# Designing a nanobody against ZapA

The target is cell division protein ZapA from Nitrososphaerota.

Target sequence: MVTQSITVNGRNYTIILSEQTTMLVTRLRRLYNASYGDVESFDEISGAISSTINELRKHSINPEPREDDLDGVIQALLKLFEKKDANKS

Starting nanobody, numbered sequentially rather than by an antibody scheme: QVQLQESGGGLVQPGGSLRLSCAASGSKSRIIFTGWYRQTPGNQRELVATILMNFLAYYADSLKGRFTISRENAENTVYLQMNSLKPEDTAIYYCKYAIYDSSDGAGSYWGQGTQVTVSS

Backbone model:
């Protein structure tokens, strides 16, 4: 199993670089890129984003992030996949 | 109970700038997704900008380059910096928060609105 360490607020987290993690990160990016328009779009998109983040914290990040670290961990996770995407054609 | 308060609206001449603030009180839950919307009389609210957590911003195409959404990590406050204002930007501006709660409590809340008027 391939993993990557990150540090957020002085605490270490292990990212599990699985196909599930890749799927969840891709879903999160799609949901954000689709965030538009009216009240129903906001509520629907934010609910799906919240669900996707919950899946990530349960299955892709060890230990489960502290609430204070969650923004930083998700940002670091997205950065990891952004660099991988840039290196791949 | 979460309450949102917008501030920073007012009267400004064309070409001017305003910075809107939206402060949340009454909750310790993490803000996951925030939007700014605006509304003119007789019309539905339209999107201005959104931000995911504190780092990933999106803007309505017609406003790109003039408005900047931001959020401070330590604060439950979201900002909208509005530059190069035009009379067509005249509206009531509303914020909307989506709040994440690890105990299954997701909710969204509207602010009360702040008037922005761009007129010579």
């Amino acid at each position: 199993m391939v993993t990557q360490s990150i540090t957020v607020n002085g605490r270490n987290y292990t990212i599990i670089l699985s196909e599930q993690t890749t799927m969840l990160v891709t879903r999160l990016r799609r949901l954000y890129n689709a965030s538009y328009g009216d009240v129903e779009s906001f509520d629907e998109i934010s609910g799906a984003i919240s669900s996707t983040i919950n899946e990530l914290r349960k299955h892709s990040i060890n230990p489960e992030p502290r609430e204070d670290d969650l923004d930083g961990v998700i940002q670091a996770l997205l950065k990891l996949f952004e660099k991988k995407d840039a290196n791949k054609s | 109970q979460v309450q949102l308060q917008e501030s920073g609206g007012g009267l400004v001449q064309p070409g001017g700038s305003l910075r809107l603030s939206c402060a949340a009180s009454g909750s310790k839950s993490r803000i996951i997704f925030t939007g700014w919307y605006r509304q003119t009389p007789g019309n539905q609210r339209e999107l201005v900008a959104t931000i995911l957590m504190n780092f990933l911003a999106y803007y309505a195409d017609s406003l790109k380059g003039r408005f900047t959404i931001s959020r401070e990590n330590a604060e439950n406050t979201v900002y909208l910096q509005m530059n190069s204002l035009k009379p067509e930007d005249t509206a009531i501006y509303y914020c909307k928060y989506a709040i994440y709660d690890s105990s299954d409590g997701a909710g969204s809340y509207w602010g009360q609105g702040t008037q922005v008027t761009v007129s010579s």

All structures here are modeled, and every verdict on binding is a prediction from those models, not a measurement.

1. The first candidate combines I51F and A57F in CDR2 and ranks worse than the starting design, which remains the incumbent. Both original residues only graze target Y32, and neither phenylalanine finds a lasting contact. The added bulk apparently brings nothing to the interface, though either mutation could be responsible for the decline.

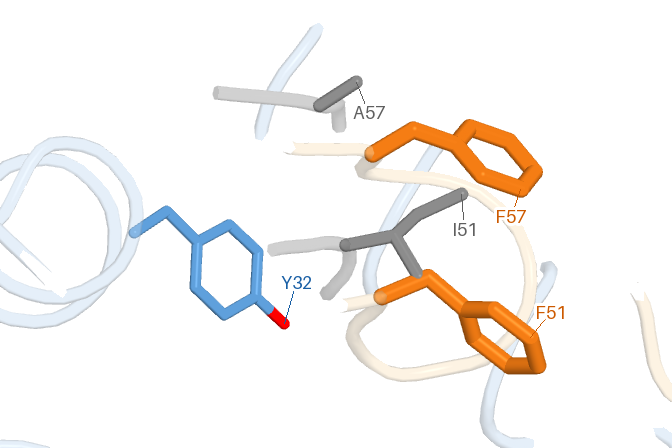
I51F and A57F near target Y32, with old side chains in gray, new ones in orange and target residues in blue. The close-ups each come from a single predicted structure, whose polar contacts are dashed; the text goes by what most predictions agree on, which may be fewer bonds.

2. F33I in CDR1 with S108R in CDR3 ranks about level with the incumbent and is not kept. Binder F33 lies against target Y32, S35, F42, S46 and I49, of which isoleucine retains F42, S46 and I49. Arginine replaces the serine's hydrogen bond to target D43 with bonds to the D43 backbone and to S46. Gains and losses may cancel.

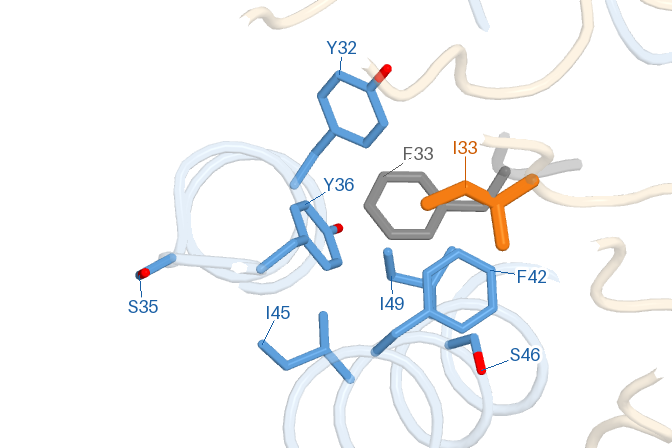
F33I among target Y32, S35, F42, S46 and I49.

3. F33L alone is a far better predicted binder and becomes the incumbent. Leucine keeps target Y32, F42 and S46 while giving up S35 and I49. Nearby, binder R30 settles against target E67, and binder I32 against target I53. A smaller, more flexible hydrophobic side chain may suit this partly aromatic patch by letting the rest of CDR1 seat more closely.

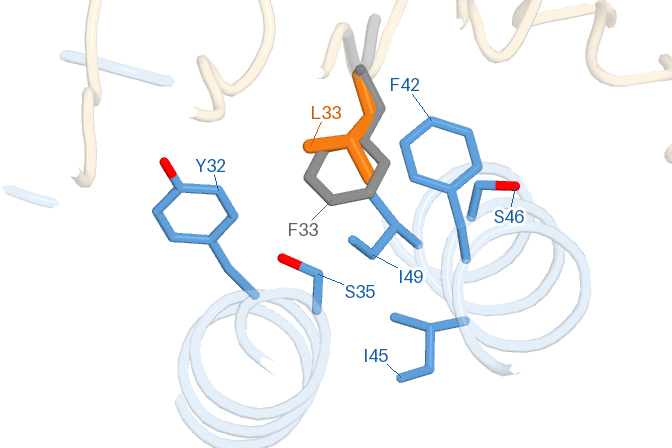
F33L beside target Y32, F42 and S46.

4. The CDR1 pair L33W and T34F is strongly disfavored by the calculation. Tryptophan reaches target I45 and I49 but loses Y32, while position 34 only skims target F42 with either side chain. Hydrogen bonds from binder T50 and Y58 to target Y32 also disappear. The two large rings may crowd the site and displace CDR2.

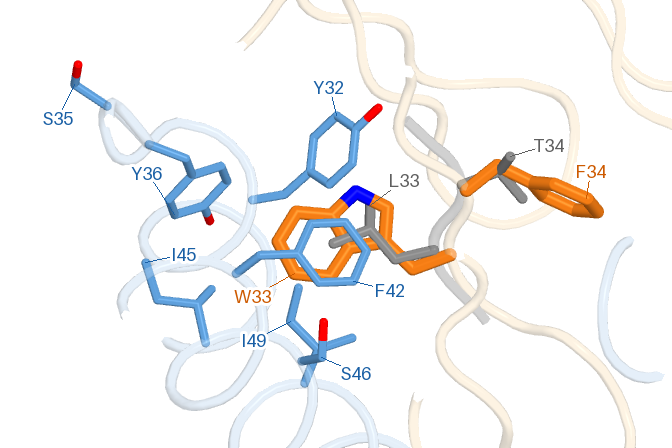
L33W and T34F near target Y32, F42, I45, S46 and I49.

5. With N54P and Y58M in CDR2, the candidate ranks far worse. Binder N54 rests against target D71 and forms a backbone hydrogen bond with it; proline, which has no amide hydrogen, retains only a faint contact. Methionine touches target N33 and Y36 but lacks the backbone bond to Y32, and binder T50 loses its bonds to Y32 too. Loosening CDR2 at both sites plausibly explains the drop.

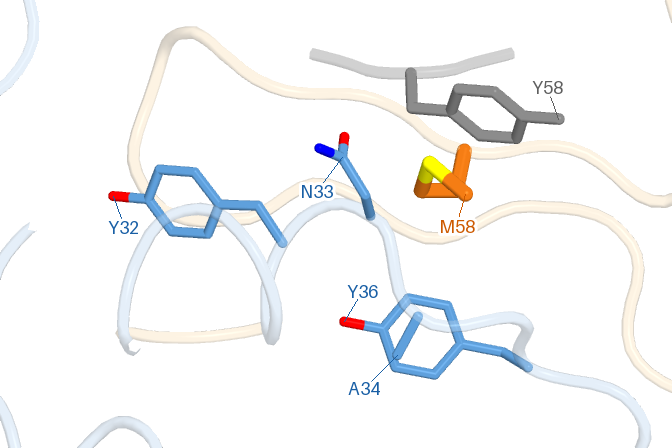
Y58M beside target Y32, N33 and Y36.

6. S102R in CDR3 leaves the prediction essentially unchanged, and the incumbent stays. Serine has no persistent target contact, and arginine merely brushes target N54, so the new charge seems to find no useful partner.

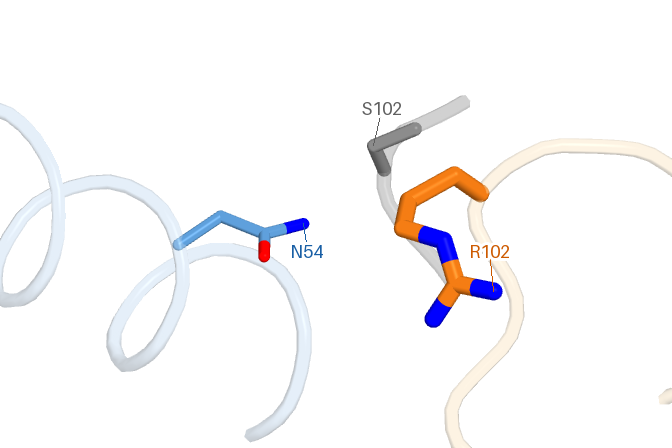
S102R near target N54.

7. T50V in CDR2 and Y100N in CDR3 together underperform in silico. Valine trades the threonine's hydrogen bonds to target Y32 for nonpolar contact with Y36 and F42. Asparagine hydrogen-bonds to target S50 and N54, but no longer covers them as the tyrosine ring did. Binder L33 and L56 also lose contacts with target Y32. The new interactions apparently do not repay these losses.

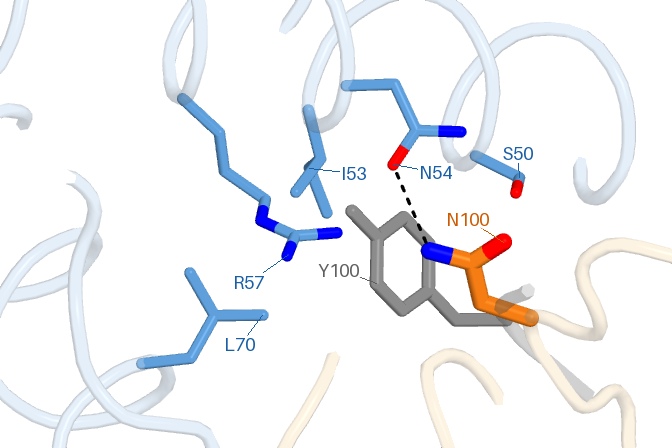
Y100N beside target S50 and N54.

8. Y100F ranks about the same as the incumbent and is not adopted. Removing the hydroxyl ends the hydrogen bond to target N54, and the ring now leans only on target S50. That bond therefore seems dispensable here.

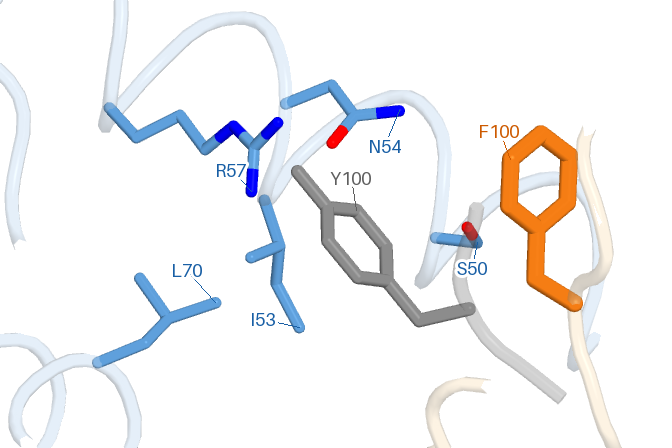
Y100F beside target S50 and N54.

9. L33N in CDR1 plus Y58H in CDR2 gives a poorer predicted binder. Asparagine stays against target F42 and hydrogen-bonds to S46, but leaves Y32. Histidine loses target Y36 and the backbone bond to Y32, and the bonds from binder T50 to Y32 vanish as well. A polar side chain may suit the patch around position 33 poorly, but the histidine could equally be at fault.

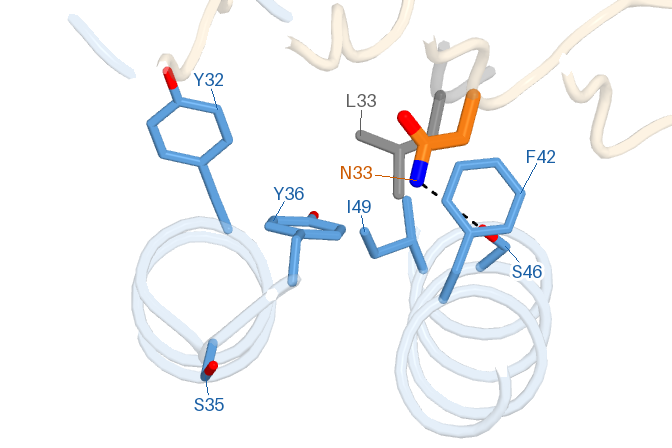
L33N among target Y32, F42 and S46.

10. The CDR2 mutations T50V and Y58E come out even with the incumbent, which is retained. Valine gives up the hydrogen bonds to target Y32 but nestles against Y32 and Y36. Glutamate preserves both the backbone bond to Y32 and the contact with Y36. Neither threonine nor tyrosine is thus essential, perhaps because this pair still holds both target tyrosines.

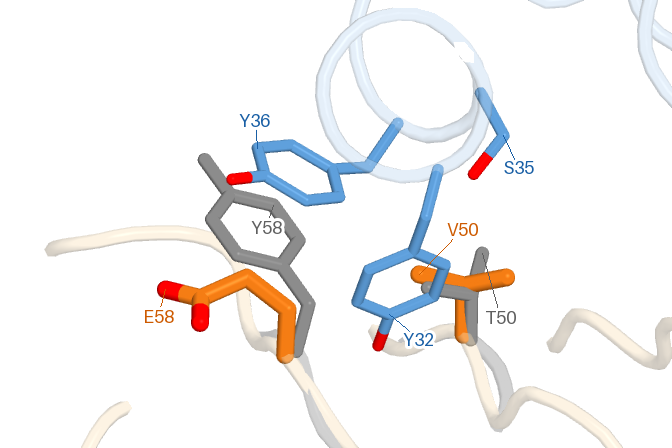
T50V and Y58E beside target Y32 and Y36.

11. M53G with Y58K, both in CDR2, comes out behind in the prediction. Binder M53 fits among target I53, L70, D71 and I74, whereas glycine leaves only a slight touch on D71. Lysine moves off target Y36 and hydrogen-bonds to the backbone of Y32, N33 and A34. Vacating the largely hydrophobic methionine site is the likelier cost, although this candidate does not isolate it.

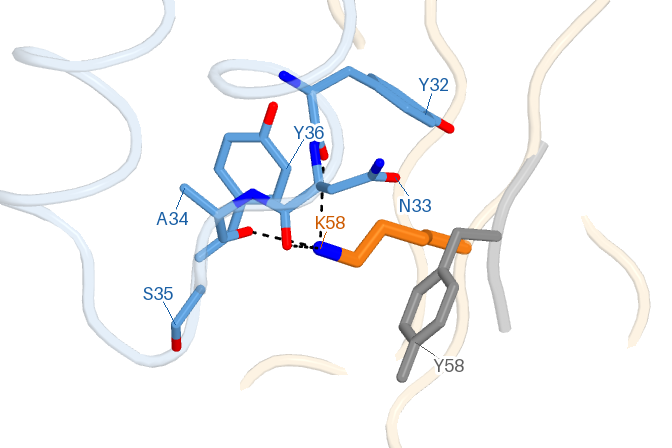
Y58K near target Y32, N33, A34 and Y36.

12. F55S in CDR2 and S108D in CDR3 underperform by a wide margin in silico. The phenylalanine covers target I74, Q75 and L78, and serine holds none of them. At position 108, a hydrogen bond to target D43 gives way to two negative charges close together. The whole pose shifts, and lost hydrophobic burial, charge repulsion or both could account for the result.

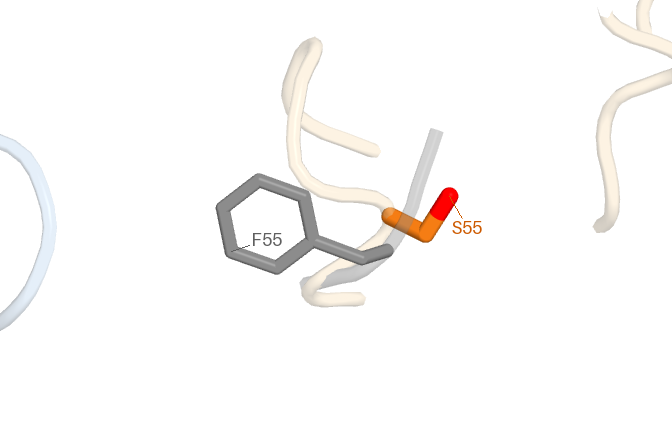
F55S, with the old binder laid onto the new pose and no target residue close enough to draw.

13. A98I in CDR3 is disfavored by the calculation. Isoleucine keeps the alanine's contact with target F42 and adds S46, while binder T50 also reaches F42. These gains do not explain the outcome; the branched side chain may simply be too large for the space.

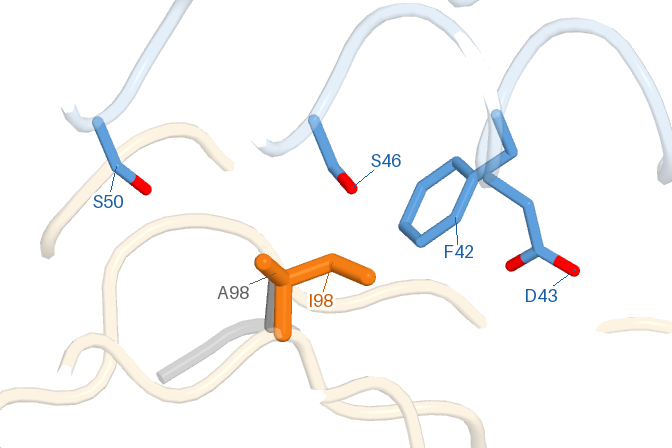
A98I beside target F42 and S46.

14. I51Y in CDR2 with D101L in CDR3 outperforms the incumbent in silico, and both mutations are carried forward. Position 51 still only grazes target Y32, and position 101 has no stable target contact before or after. The gains lie in CDR1, where binder I32 meets target S50 and binder L33 reaches target S35 and I49. The effect is presumably indirect and cannot be assigned to either mutation.

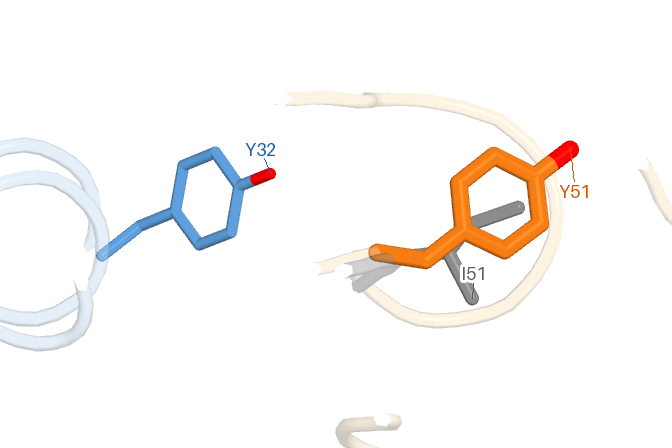
I51Y near target Y32.

15. I31L in CDR1 yields a far poorer predicted binder. Neither side chain makes a sustained contact with the target, so the interface offers no explanation. Isoleucine's branching close to the backbone may help shape the loop that presents binder R30, I32 and L33.

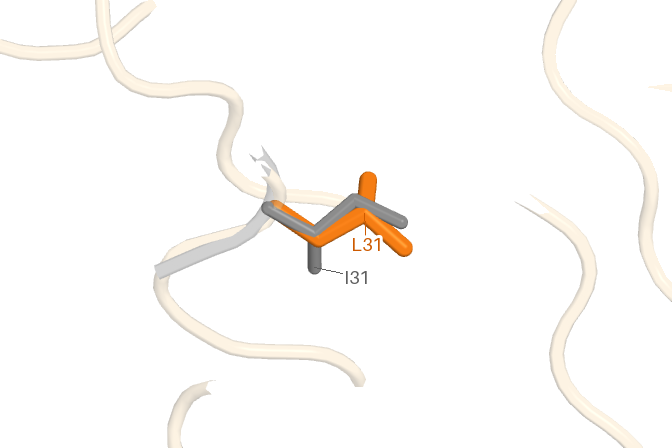
I31L, with no target residue close enough to draw.

16. S102R, now on the incumbent carrying Y51 and L101, ranks worse. Serine lightly touches target N54, whereas arginine lies near the positive charge of target R57. Repulsion may outweigh the contacts that binder Y100 gains with target I53 and L70. In candidate 6, where the same mutation was neutral, that close approach did not appear.

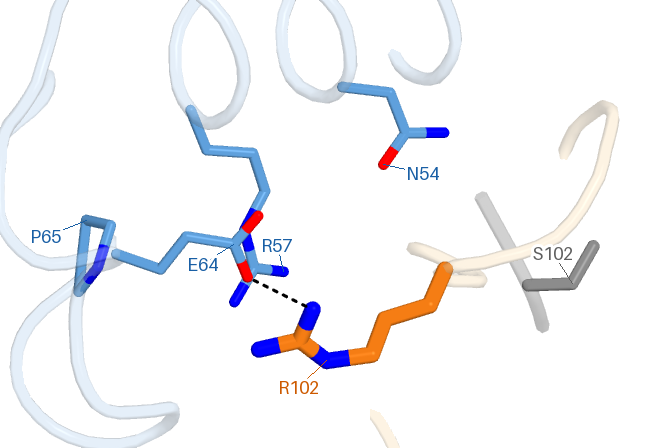
S102R near target N54 and R57.

17. The CDR3 pair Y100F and D104G comes out ahead in the prediction and becomes the incumbent. Binder Y100 hydrogen-bonds to target N54 and R57; phenylalanine instead lies against S50 and the hydrophobic I53 and L70. Binder D104 has no regular partner, while glycine just reaches target S50, S51 and N54, and binder A106 gains target S46. Since Y100F alone was neutral on an earlier incumbent, the benefit may depend on glycine's flexibility or on the intervening mutations.

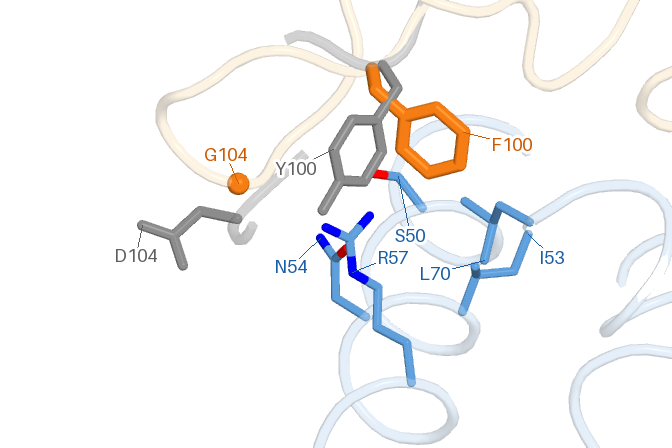
Y100F and D104G near target S50, I53, N54, R57 and L70.

18. M53G and N54S in CDR2 are disfavored by the calculation, leaving the incumbent in place. Serine keeps the backbone hydrogen bond to target D71 and also bonds to it through the side chain. Glycine again abandons target I53, L70 and I74. Both candidates with M53G fall behind despite new hydrogen bonds, which suggests that the methionine's hydrophobic contact matters.

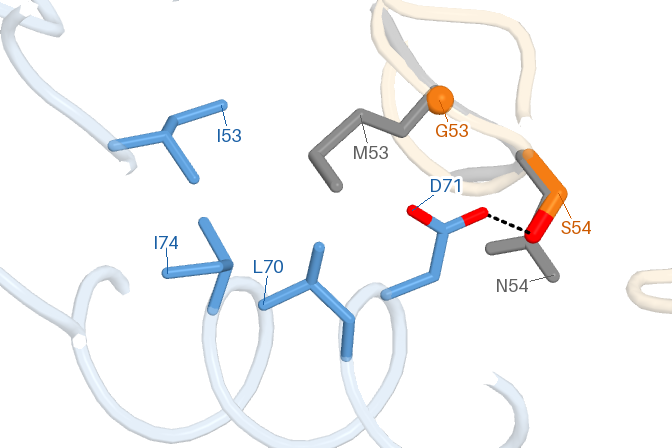
M53G and N54S near target I53, L70, D71 and I74.

The best design overall is candidate 17, which carries F33L, I51Y, Y100F, D101L and D104G. It is a far better predicted binder than the starting nanobody, and its interface is modeled with confidence.

Final sequence: QVQLQESGGGLVQPGGSLRLSCAASGSKSRIILTGWYRQTPGNQRELVATYLMNFLAYYADSLKGRFTISRENAENTVYLQMNSLKPEDTAIYYCKYAIFLSSGGAGSYWGQGTQVTVSS

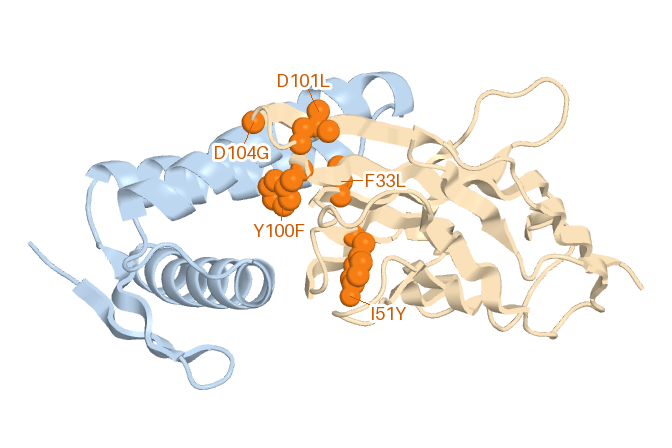
The final complex, with the target in pale blue, the binder in pale orange and side chains that differ from the start as orange spheres.

On this helical face of ZapA, the predictions favor well-fitted hydrophobic side chains. Leucine is preferred at binder position 33, against target Y32, S35, F42 and S46, and F33L is the only gain traced to a single mutation. The models also favor keeping binder M53 against target I53, L70 and I74, and binder F55 against target I74, Q75 and L78. Alanine is preferred to isoleucine at binder position 98, beside target F42. Binder F100, accompanied by G104, covers target S50, I53 and L70.

Polar contacts frame these patches in the model. Binder T50, L56 and Y58 make backbone hydrogen bonds with target Y32, and positions 50 and 58 tolerate valine and glutamate together. Target D71 forms salt bridges with binder R30 and R71 and a backbone bond with binder N54. Target D43 pairs with binder K96 and S108. These acidic sites appear to suit positive charges and hydrogen-bond donors.

The predictions argue against replacing binder I31 with leucine and against placing arginine at binder position 102 when it approaches target R57. On the weaker evidence of paired mutations, they also discourage large rings at binder positions 33 and 34 together, asparagine at 33, proline at 54, truncation of M53 or F55, and an acidic residue at 108 facing target D43.